Student: The target is the flagellar basal body rod protein FlgB from Clostridia.

Target sequence: MINGLYDNIDLLKKGLDASWLRNKVIANNIANVDTPGFKASSVEFESEFKRALESGMEGSRGGDSLDNVTPKIVRNPGASFREDGNNVDIDHENVELAKNSILYNELVVQVSGEFKRLGSAIKG

Starting antibody Fv: VH: EVKLVESGGGLVAPGGSLKLSCAASGFTFDYSLMSWVRQTPEKRLEWVAYIIDEGSPIYYPDTVKGRFTISRDNAKNTLYLQMSSLKSEDTAIYYCIREDPFNSYWGQGTTLTVSS VL: DVLMTQTPLSLPVSLGDQASISCRSSQTLDYGNGLTFFEWYLQKPGQSPKLLIYRASSRASGVPDRFSGSGSGTDFTLKISRVEAEDLGVYYCFQSTLPPYTFGGGTKLEIK

A model of the two together, with the target as the first chain:
């Protein structure tokens, strides 16, 4: 129904926000590859996003609401082999950036598809 | 709607200190990317610092590193910029910025003048 | 640091003219699957900058369709199909693809 379509669009927009934030965090790690003492961070959100999407699609009321899908910033305090205490692994960060860009682009496509479906339903 | 209100600007002698504040409302402040951008008298725009959460990550360009500290208090929905060892080239309008994938929200700015 | 070079620095126009502003980055802004965090801002006299275009070609909410953005990689263009008095001010390009985030030097759109 139309309300279900709006809920999907809102959920996909939350996924866009989270993946956009992750892109910024990864870019910040890369920018700080030469900053003494810097500890890399990551953003986690996919398990909550997937759970909310599955709950909405099945019509179940047992899952979390859309308002509970939030990213988590996770700082890695791990030791570094580097003398300056920086723990950025530039190859890892570049791989994560590429993976996240794919996810973000997929979510953009999905949002566009939901708007197209909503427009067809209104005119139909 | 998103509202950003800067305060704390003024006239300061070289070598002085000043703390800017930005009161935010109309969005979920926690984990929002918040920034300070300054506009010099020559109308150049410079990104000064940004912060994602209370503990990190933080970026500072070399021109302010060691002298400026960005921070935030998520309980008060407030962004801060602590400035020390001020120089005449720090004279600018300082804007509080909140970004998301579709929008960029700027406050009205607060003016810092560093002069003898 | 990514250097953003705008041309022209000043663009005198008559009302109703088409205007075109270029921005060139010193490095490609195409990272990942073609995602580019590139924006155009307009600062009217006495105001803070306002977003016009995001992701190189998408108009921000409330921006008239006479504004269009295009480009990728290192070359970006903002076009105004029919300049109105409310369009006067300084235009800035901006990239947030690669920290540190950087602005162009500005282009002043003014009446001949």
């Amino acid at each position: 129904m139309i309300n279900g379509l709006y809920d999907n669009i809102d959920l996909l927009k939350k996924g866009l926000d989270a993946s956009w934030l992750r892109n910024k965090v990864i870019a910040n790690n890369i920018a700080n590859v030469d900053t003494p003492g810097f500890k890399a961070s990551s953003v986690e959100f996919e398990s909550e996003f997937k759970r909310a999407l599955e709950s909405g699609m099945e019509g179940s009321r047992g899952g979390d609401s859309l308002d509970n899908v939030t990213p988590k910033i996770v700082r890695n305090p791990g030791a570094s082999f580097r003398e300056d205490g920086n723990n950025v692994d530039i190859d890892h960060e570049n791989v994560e950036l590429a993976k996240n860009s794919i996810l973000y682009n997929e979510l953009v496509v999905q949002v566009s598809g939901e708007f197209k479906r909503l427009g067809s339903a209104i005119k139909g | 709607e998103v509202k950003l209100v800067e305060s704390g600007g003024g006239l300061v002698a070289p070598g002085g200190s000043l703390k800017l504040s930005c009161a935010a409302s109309g969005f979920t402040f926690d984990y929002s990317l918040m920034s300070w951008v300054r506009q010099t008298p020559e109308k150049r725009l410079e990104w000064v610092a940004y912060i994602i959460d209370e503990g990190s990550p933080i970026y500072y360009p070399d021109t302010v590193k060691g002298r400026f500290t960005i921070s935030r208090d998520n309980a008060k929905n407030t962004l801060y910029l602590q400035m020390s060892s001020l120089k005449s080239e720090d004279t600018a309008i300082y804007y509080c910025i909140r970004e998301d994938p579709f929008n960029s929200y700027w406050g009205q700015g607060t003016t810092l003048t560093v002069s003898s | 640091d990514v250097l953003m070079t705008q041309t022209p620095l000043s663009l005198p126009v008559s009302l109703g003219d088409q205007a075109s502003i270029s921005c060139r980055s010193s490095q490609t802004l195409d990272y990942g699957n073609g995602l580019t965090f590139f924006e155009w801002y307009l600062q009217k006299p006495g105001q803070s900058p306002k977003l016009l275009i995001y992701r190189a070609s998408s108009r921000a909410s409330g921006v008239p369709d006479r504004f269009s953005g295009s480009g990728s990689g290192t070359d970006f263009t903002l076009k105004i199909s029919r300049v109105e008095a409310e369009d006067l001010g300084v235009y800035y390009c901006f990239q947030s693809t690669l920290p540190p985030y950087t602005f162009g030097g500005g282009t002043k759109l003014e009446i001949k």

Tutor: Every structure and binding effect here is a model prediction, and none is an experimental finding.

Student: Numbering each chain sequentially, does light L35F, in CDR-L1, make this a better binder?

Tutor: No, it's predicted to be no different. Light Leu35 rests against the target's helical Ser101 and Tyr104, while phenylalanine keeps only Tyr104. The larger ring apparently adds nothing, so the starting design remains the incumbent.

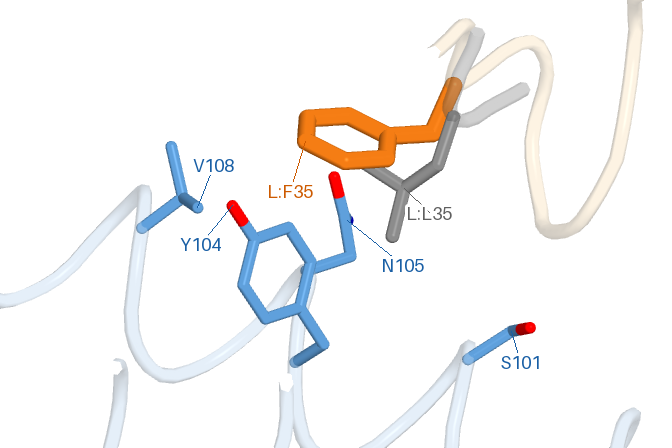
Light L35F, with the old side chain in gray, the new one in orange and target Ser101, Tyr104, Asn105 and Val108 in blue. Only one of the repeated predictions is pictured each time, with dashes for its possible hydrogen bonds; some don't hold up in repeat predictions, and the text doesn't count them.

Student: Does heavy D100P, in CDR-H3, bring about stronger binding than the incumbent's?

Tutor: No, predicted binding weakens sharply. Heavy Asp100 only grazes target Trp20, yet with proline no reliable binding arrangement emerges. Proline restricts the backbone and may distort a loop whose neighboring residues hold that tryptophan.

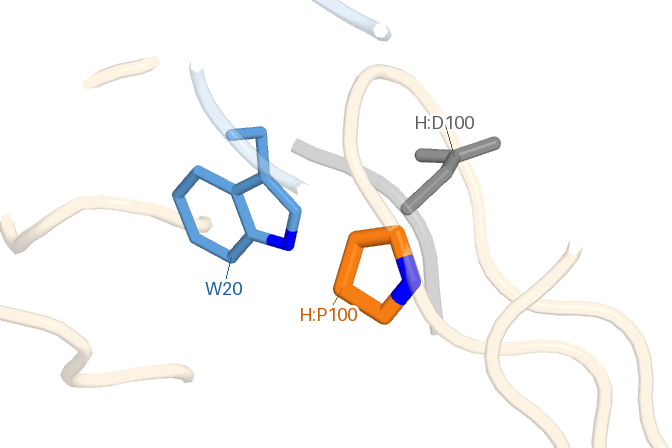
Heavy D100P beside target Trp20.

Student: Would light T97R, in CDR-L3, tighten or loosen the grip?

Tutor: Loosen it, the model says. Light Thr97 just brushes target Ala27, and the arginine variant cannot be placed with confidence. A long, charged side chain may not fit here, though no contact shows it.

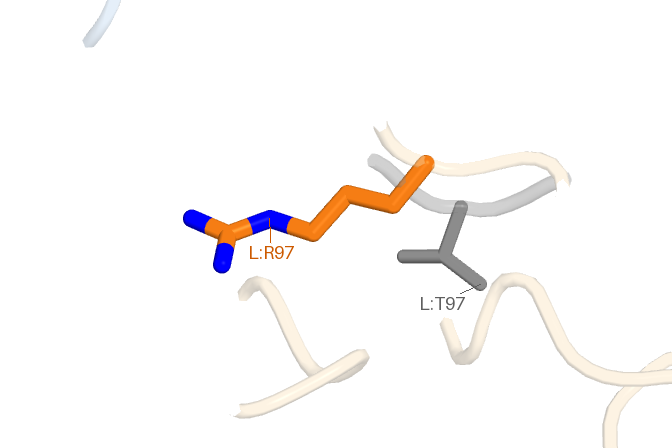
Light T97R, with no target residue near enough to draw.

Student: How should heavy Y31M with heavy I52Y rank against the incumbent?

Tutor: Below it, by prediction. In CDR-H1, methionine gives up tyrosine's packing on target Ile73 and only skims Thr70 and Pro71. In CDR-H2, the new tyrosine meets target Leu21, Val25 and Ile73, as isoleucine does, but heavy Gly55 loses its backbone hydrogen bond to target Arg75. Either mutation could be responsible.

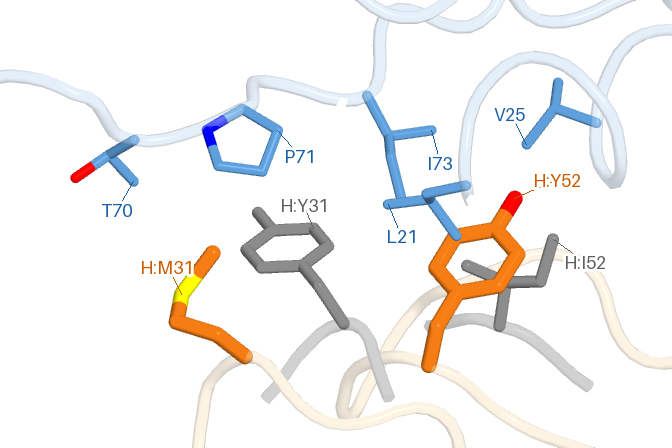
Heavy Y31M and I52Y among target Leu21, Val25, Thr70, Pro71 and Ile73.

Student: Does light F37I with light S96A make a better binder?

Tutor: No, the computed result is about the same. In CDR-L1, isoleucine loses phenylalanine's packing on target Trp20 and Asn23. In CDR-L3, alanine keeps the backbone hydrogen bond to target Lys24 but lacks serine's side-chain one. New contacts may compensate: heavy Pro101 reaches target Tyr104, and light Asn33 reaches target Leu97 and Ala98.

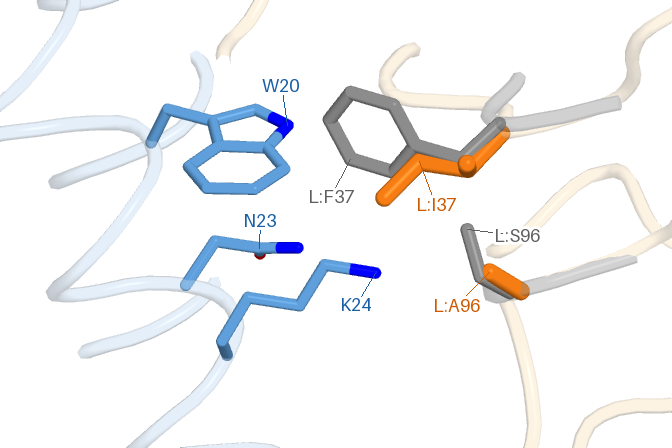
Light F37I and S96A near target Trp20, Asn23 and Lys24.

Student: Does heavy Y31F alone bring about stronger binding?

Tutor: No, predicted binding matches the incumbent's. The ring still lies on target Ile73 and adds Thr70, while heavy Ile52 leaves target Val25 and the bond to target Arg75 goes. The tyrosine hydroxyl seems dispensable.

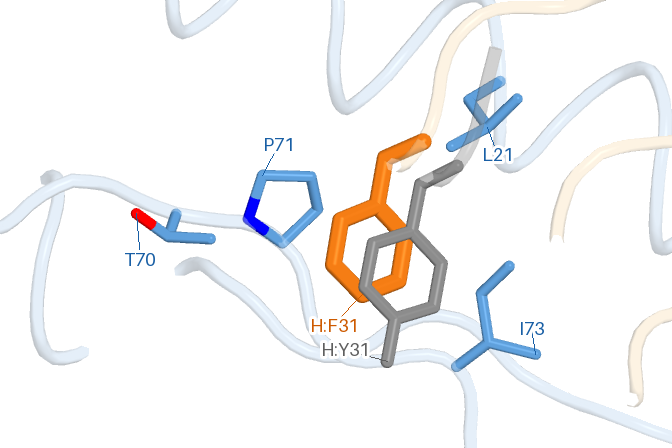
Heavy Y31F near target Leu21, Thr70, Pro71 and Ile73.

Student: Would heavy I52K with light L35I tighten or loosen the grip?

Tutor: Loosen it greatly, in the prediction, leaving no trustworthy complex. Heavy Ile52 normally sits against the target's nonpolar Leu21, Val25 and Ile73, where burying a charge would be costly. That makes lysine the suspect, but the branched isoleucine at light 35 could also contribute.

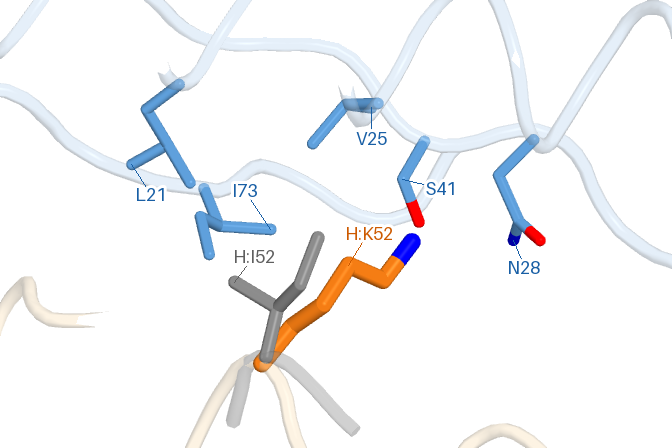
Heavy I52K among target Leu21, Val25, Asn28, Ser41 and Ile73.

Student: How should light Y31I, in CDR-L1, rank?

Tutor: Above the incumbent in predicted binding, so it takes over. Tyrosine hardly reaches target Ser101, whereas isoleucine packs against the helical Leu97, and light Asn33 gains a hydrogen bond to target Ser101. A compact nonpolar side chain suits leucine and may let the loop settle closer.

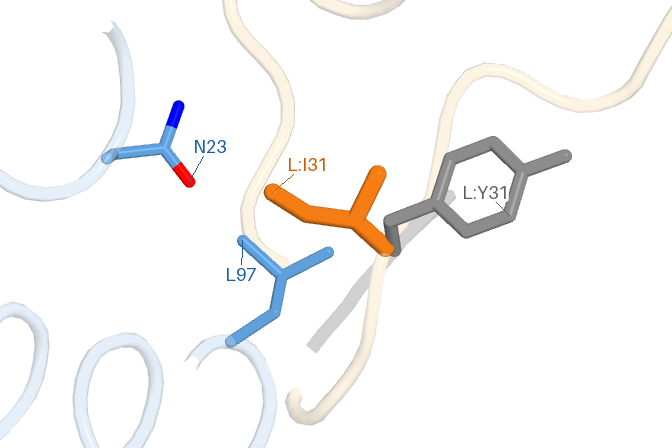
Light Y31I near target Asn23 and Leu97.

Student: Does heavy Y50T with heavy S56Q, both in CDR-H2, make a better binder?

Tutor: No, it's modelled as no different. Threonine loses tyrosine's hydrogen bond and packing with target Asn28, though heavy Ile58 moves against that residue. Glutamine hydrogen-bonds to target Ser41, on a strand, where serine only grazes Arg75. Light Asn33 also loses its new bond, and the gains and losses may cancel.

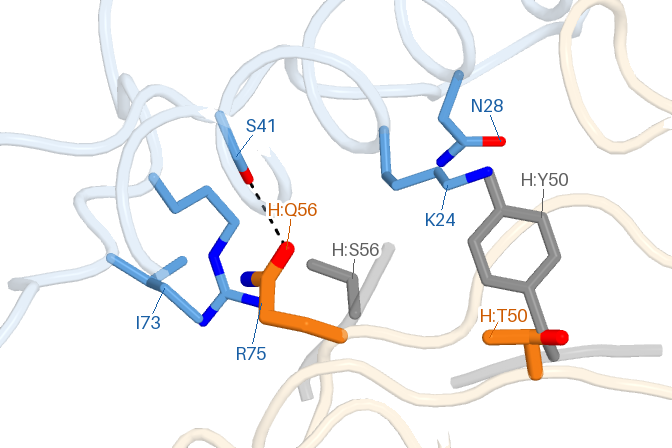
Heavy Y50T and S56Q near target Lys24, Asn28, Ser41, Ile73 and Arg75.

Student: Does light Y101I, in CDR-L3, bring about stronger binding?

Tutor: No, computed binding weakens. Tyrosine only brushes target Lys24, and isoleucine makes no lasting contact. Light Ser96 also loses its backbone bond to that lysine, and heavy Tyr59 leaves target Ala31, so the ring may be bracing its neighbors.

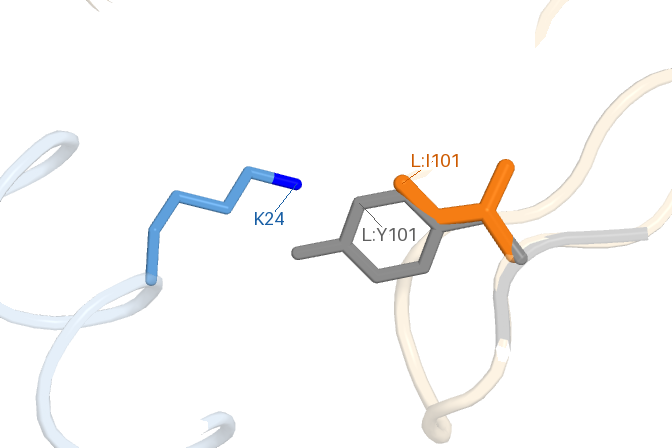
Light Y101I beside target Lys24.

Student: Would heavy E99D with light F37T tighten or loosen the grip?

Tutor: Loosen it, according to the model. In CDR-H3, aspartate still lies against target Trp20, as glutamate does. Threonine, however, gives up phenylalanine's packing on target Trp20, Asn23 and Tyr104. A small polar group probably covers that surface poorly, although the pair doesn't isolate the cause.

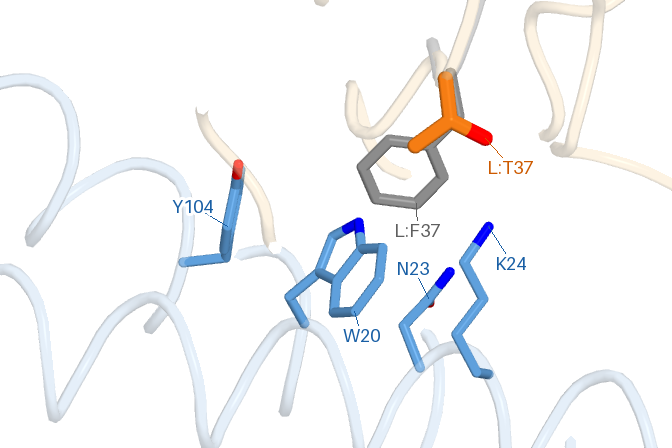
Light F37T near target Trp20, Asn23, Lys24 and Tyr104.

Student: How should light S96D rank?

Tutor: Above the incumbent, by prediction, and it is carried forward. The backbone bond to target Lys24 stays, and serine's side-chain hydrogen bond becomes a salt bridge. Pairing opposite charges plausibly outweighs the loss of heavy Tyr50's hydrogen bond to target Asn28.

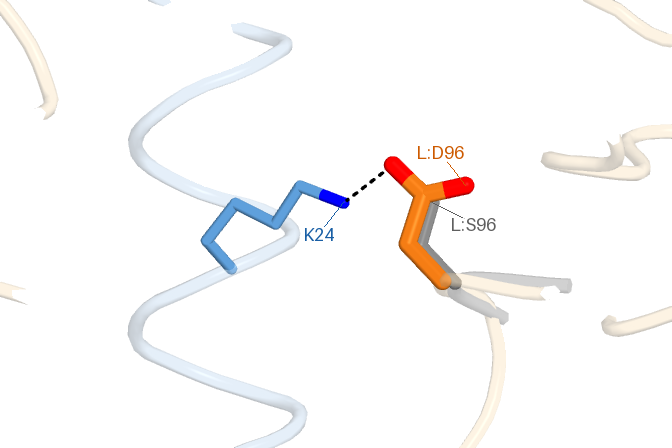
Light S96D beside target Lys24.

Student: Does heavy S56N with light N33T make a better binder?

Tutor: No, the prediction is about level. The heavy-chain asparagine turns a glancing contact with target Ile73 into packing. In CDR-L1, threonine keeps the backbone bond to target Asn105 and trades the Ser101 hydrogen bond for packing on Ser101 and Leu97. Light Ile31 lets go of target Leu97, so this looks like a reshuffle.

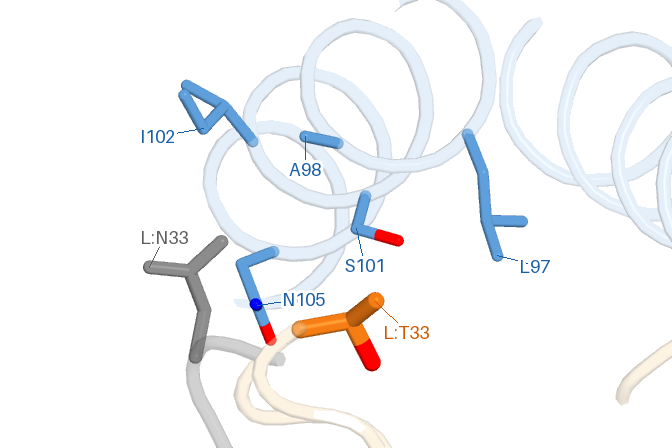
Light N33T among target Leu97, Ala98, Ser101, Ile102 and Asn105.

Student: Does light F37L with light P99L bring about stronger binding?

Tutor: No, modelled binding matches the incumbent's. Leucine at 37 only skims target Trp20 and Asn23, while leucine at 99, in CDR-L3, keeps target Ala31 and swaps Ala27 for Asn28. New hydrogen bonds from heavy Tyr50 and Ile58 to target Asn28, and from light Tyr101 to target Lys24, may offset the lost packing.

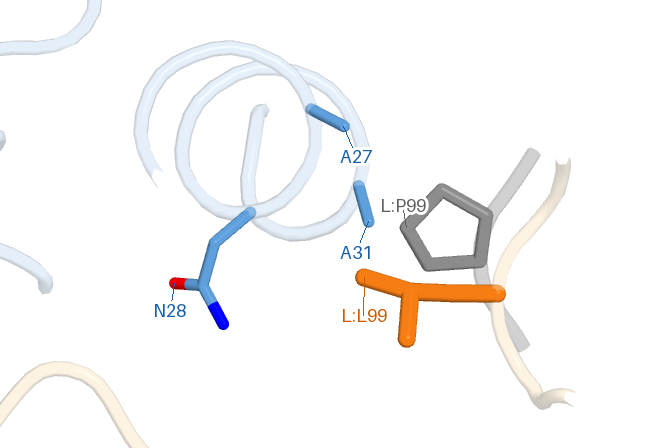
Light P99L near target Ala27, Asn28 and Ala31.

Student: Would heavy Y31N with heavy P57V tighten or loosen the grip?

Tutor: Tighten it, the model says, so this pair joins the incumbent. Asparagine retains only a faint contact with target Thr70, where tyrosine packs. In CDR-H2, proline rests on target Ser41, but valine reaches the helical Val25 and Asn28, and heavy Tyr50 regains its hydrogen bond and packing with that asparagine. Valine's nonpolar fit is an attractive explanation, but neither mutation is tested alone.

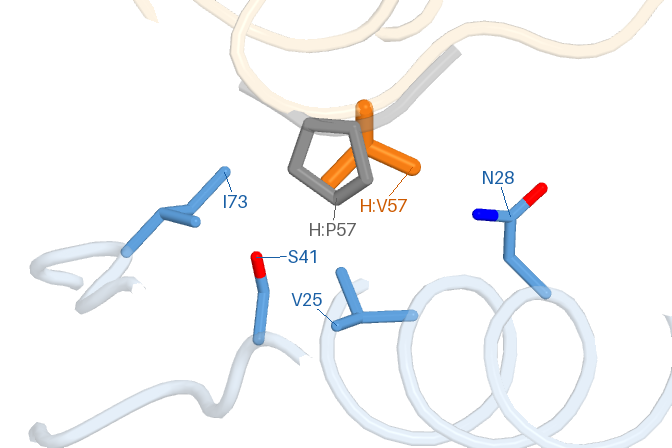
Heavy P57V near target Val25, Asn28, Ser41 and Ile73.

Student: How should light P99A rank?

Tutor: Below the incumbent in predicted binding. Proline packs against target Ala27 and Ala31, which alanine scarcely reaches. Since leucine is tolerated in the earlier pair, nonpolar bulk may matter more than proline's rigidity.

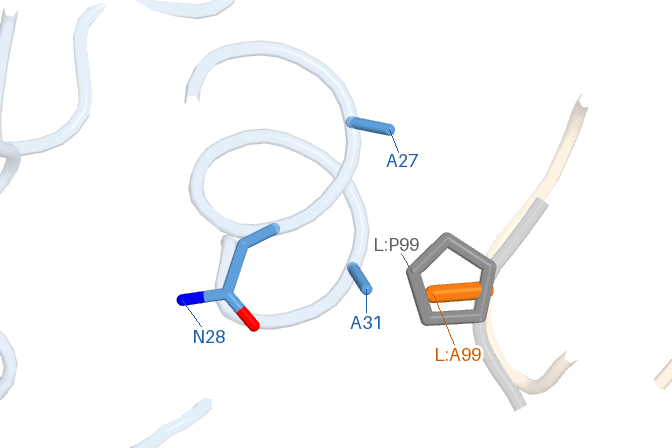
Light P99A near target Ala27, Asn28 and Ala31.

Student: Does heavy D100T with light T97M make a better binder?

Tutor: No, a worse one is predicted. The new residues only graze target Trp20 and Ala27 respectively, like the old ones, so their own contacts don't explain it. Despite some gains elsewhere, light Phe37 loses target Trp20 and Asn23, and light Asn33 loses its bond to target Ser101, suggesting shifted loops.

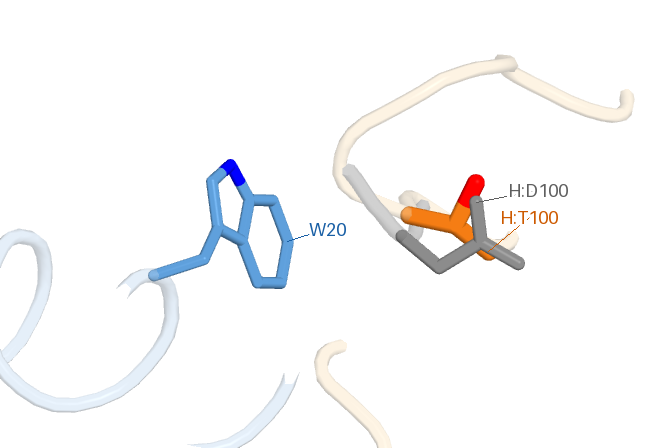
Heavy D100T beside target Trp20.

Student: Which design is best overall?

Tutor: The one carrying light Y31I and S96D with heavy Y31N and P57V. It is predicted to bind far better than the start, with moderate confidence in the interface.

Final design: VH: EVKLVESGGGLVAPGGSLKLSCAASGFTFDNSLMSWVRQTPEKRLEWVAYIIDEGSVIYYPDTVKGRFTISRDNAKNTLYLQMSSLKSEDTAIYYCIREDPFNSYWGQGTTLTVSS VL: DVLMTQTPLSLPVSLGDQASISCRSSQTLDIGNGLTFFEWYLQKPGQSPKLLIYRASSRASGVPDRFSGSGSGTDFTLKISRVEAEDLGVYYCFQDTLPPYTFGGGTKLEIK

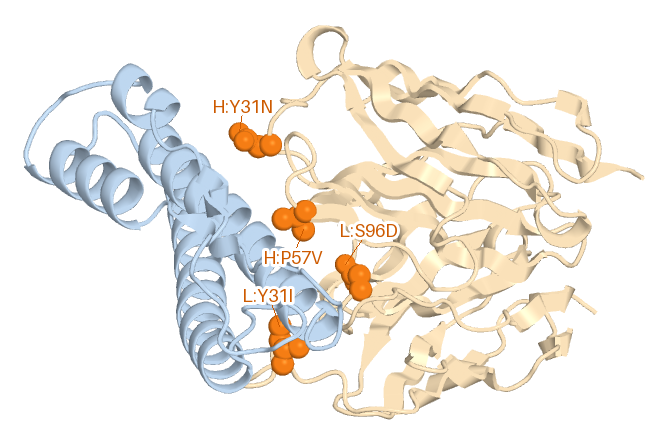
The final complex, with the target in pale blue, the binder in pale orange and side chains that differ from the start as orange spheres.

Student: What does this target want from a binder?

Tutor: The predictions favor covering the helical face from target Leu16 to Ala31. Target Trp20 is enclosed by heavy Leu33, Glu99 and Pro101 and light Phe37, with heavy Phe102 on neighboring Leu16. Target Lys24 favors an acidic partner at light 96, and target Asn28 takes a hydrogen bond from heavy Tyr50, though that bond seems replaceable.

Nonpolar side chains suit heavy 52 and 57, around target Leu21, Val25 and Ile73, and light 99, over the two alanines. Along target Leu97 to Asn105, the predictions favor isoleucine at light 31, with light Asn33 supplying hydrogen bonds and light Leu35 packing.

They disfavor proline at heavy 100, arginine at light 97, alanine at light 99 and isoleucine at light 101. On paired evidence only, they also argue against lysine at heavy 52 and threonine at light 37. Residues that hardly meet the target still deserve care, since they may shape the loops that do.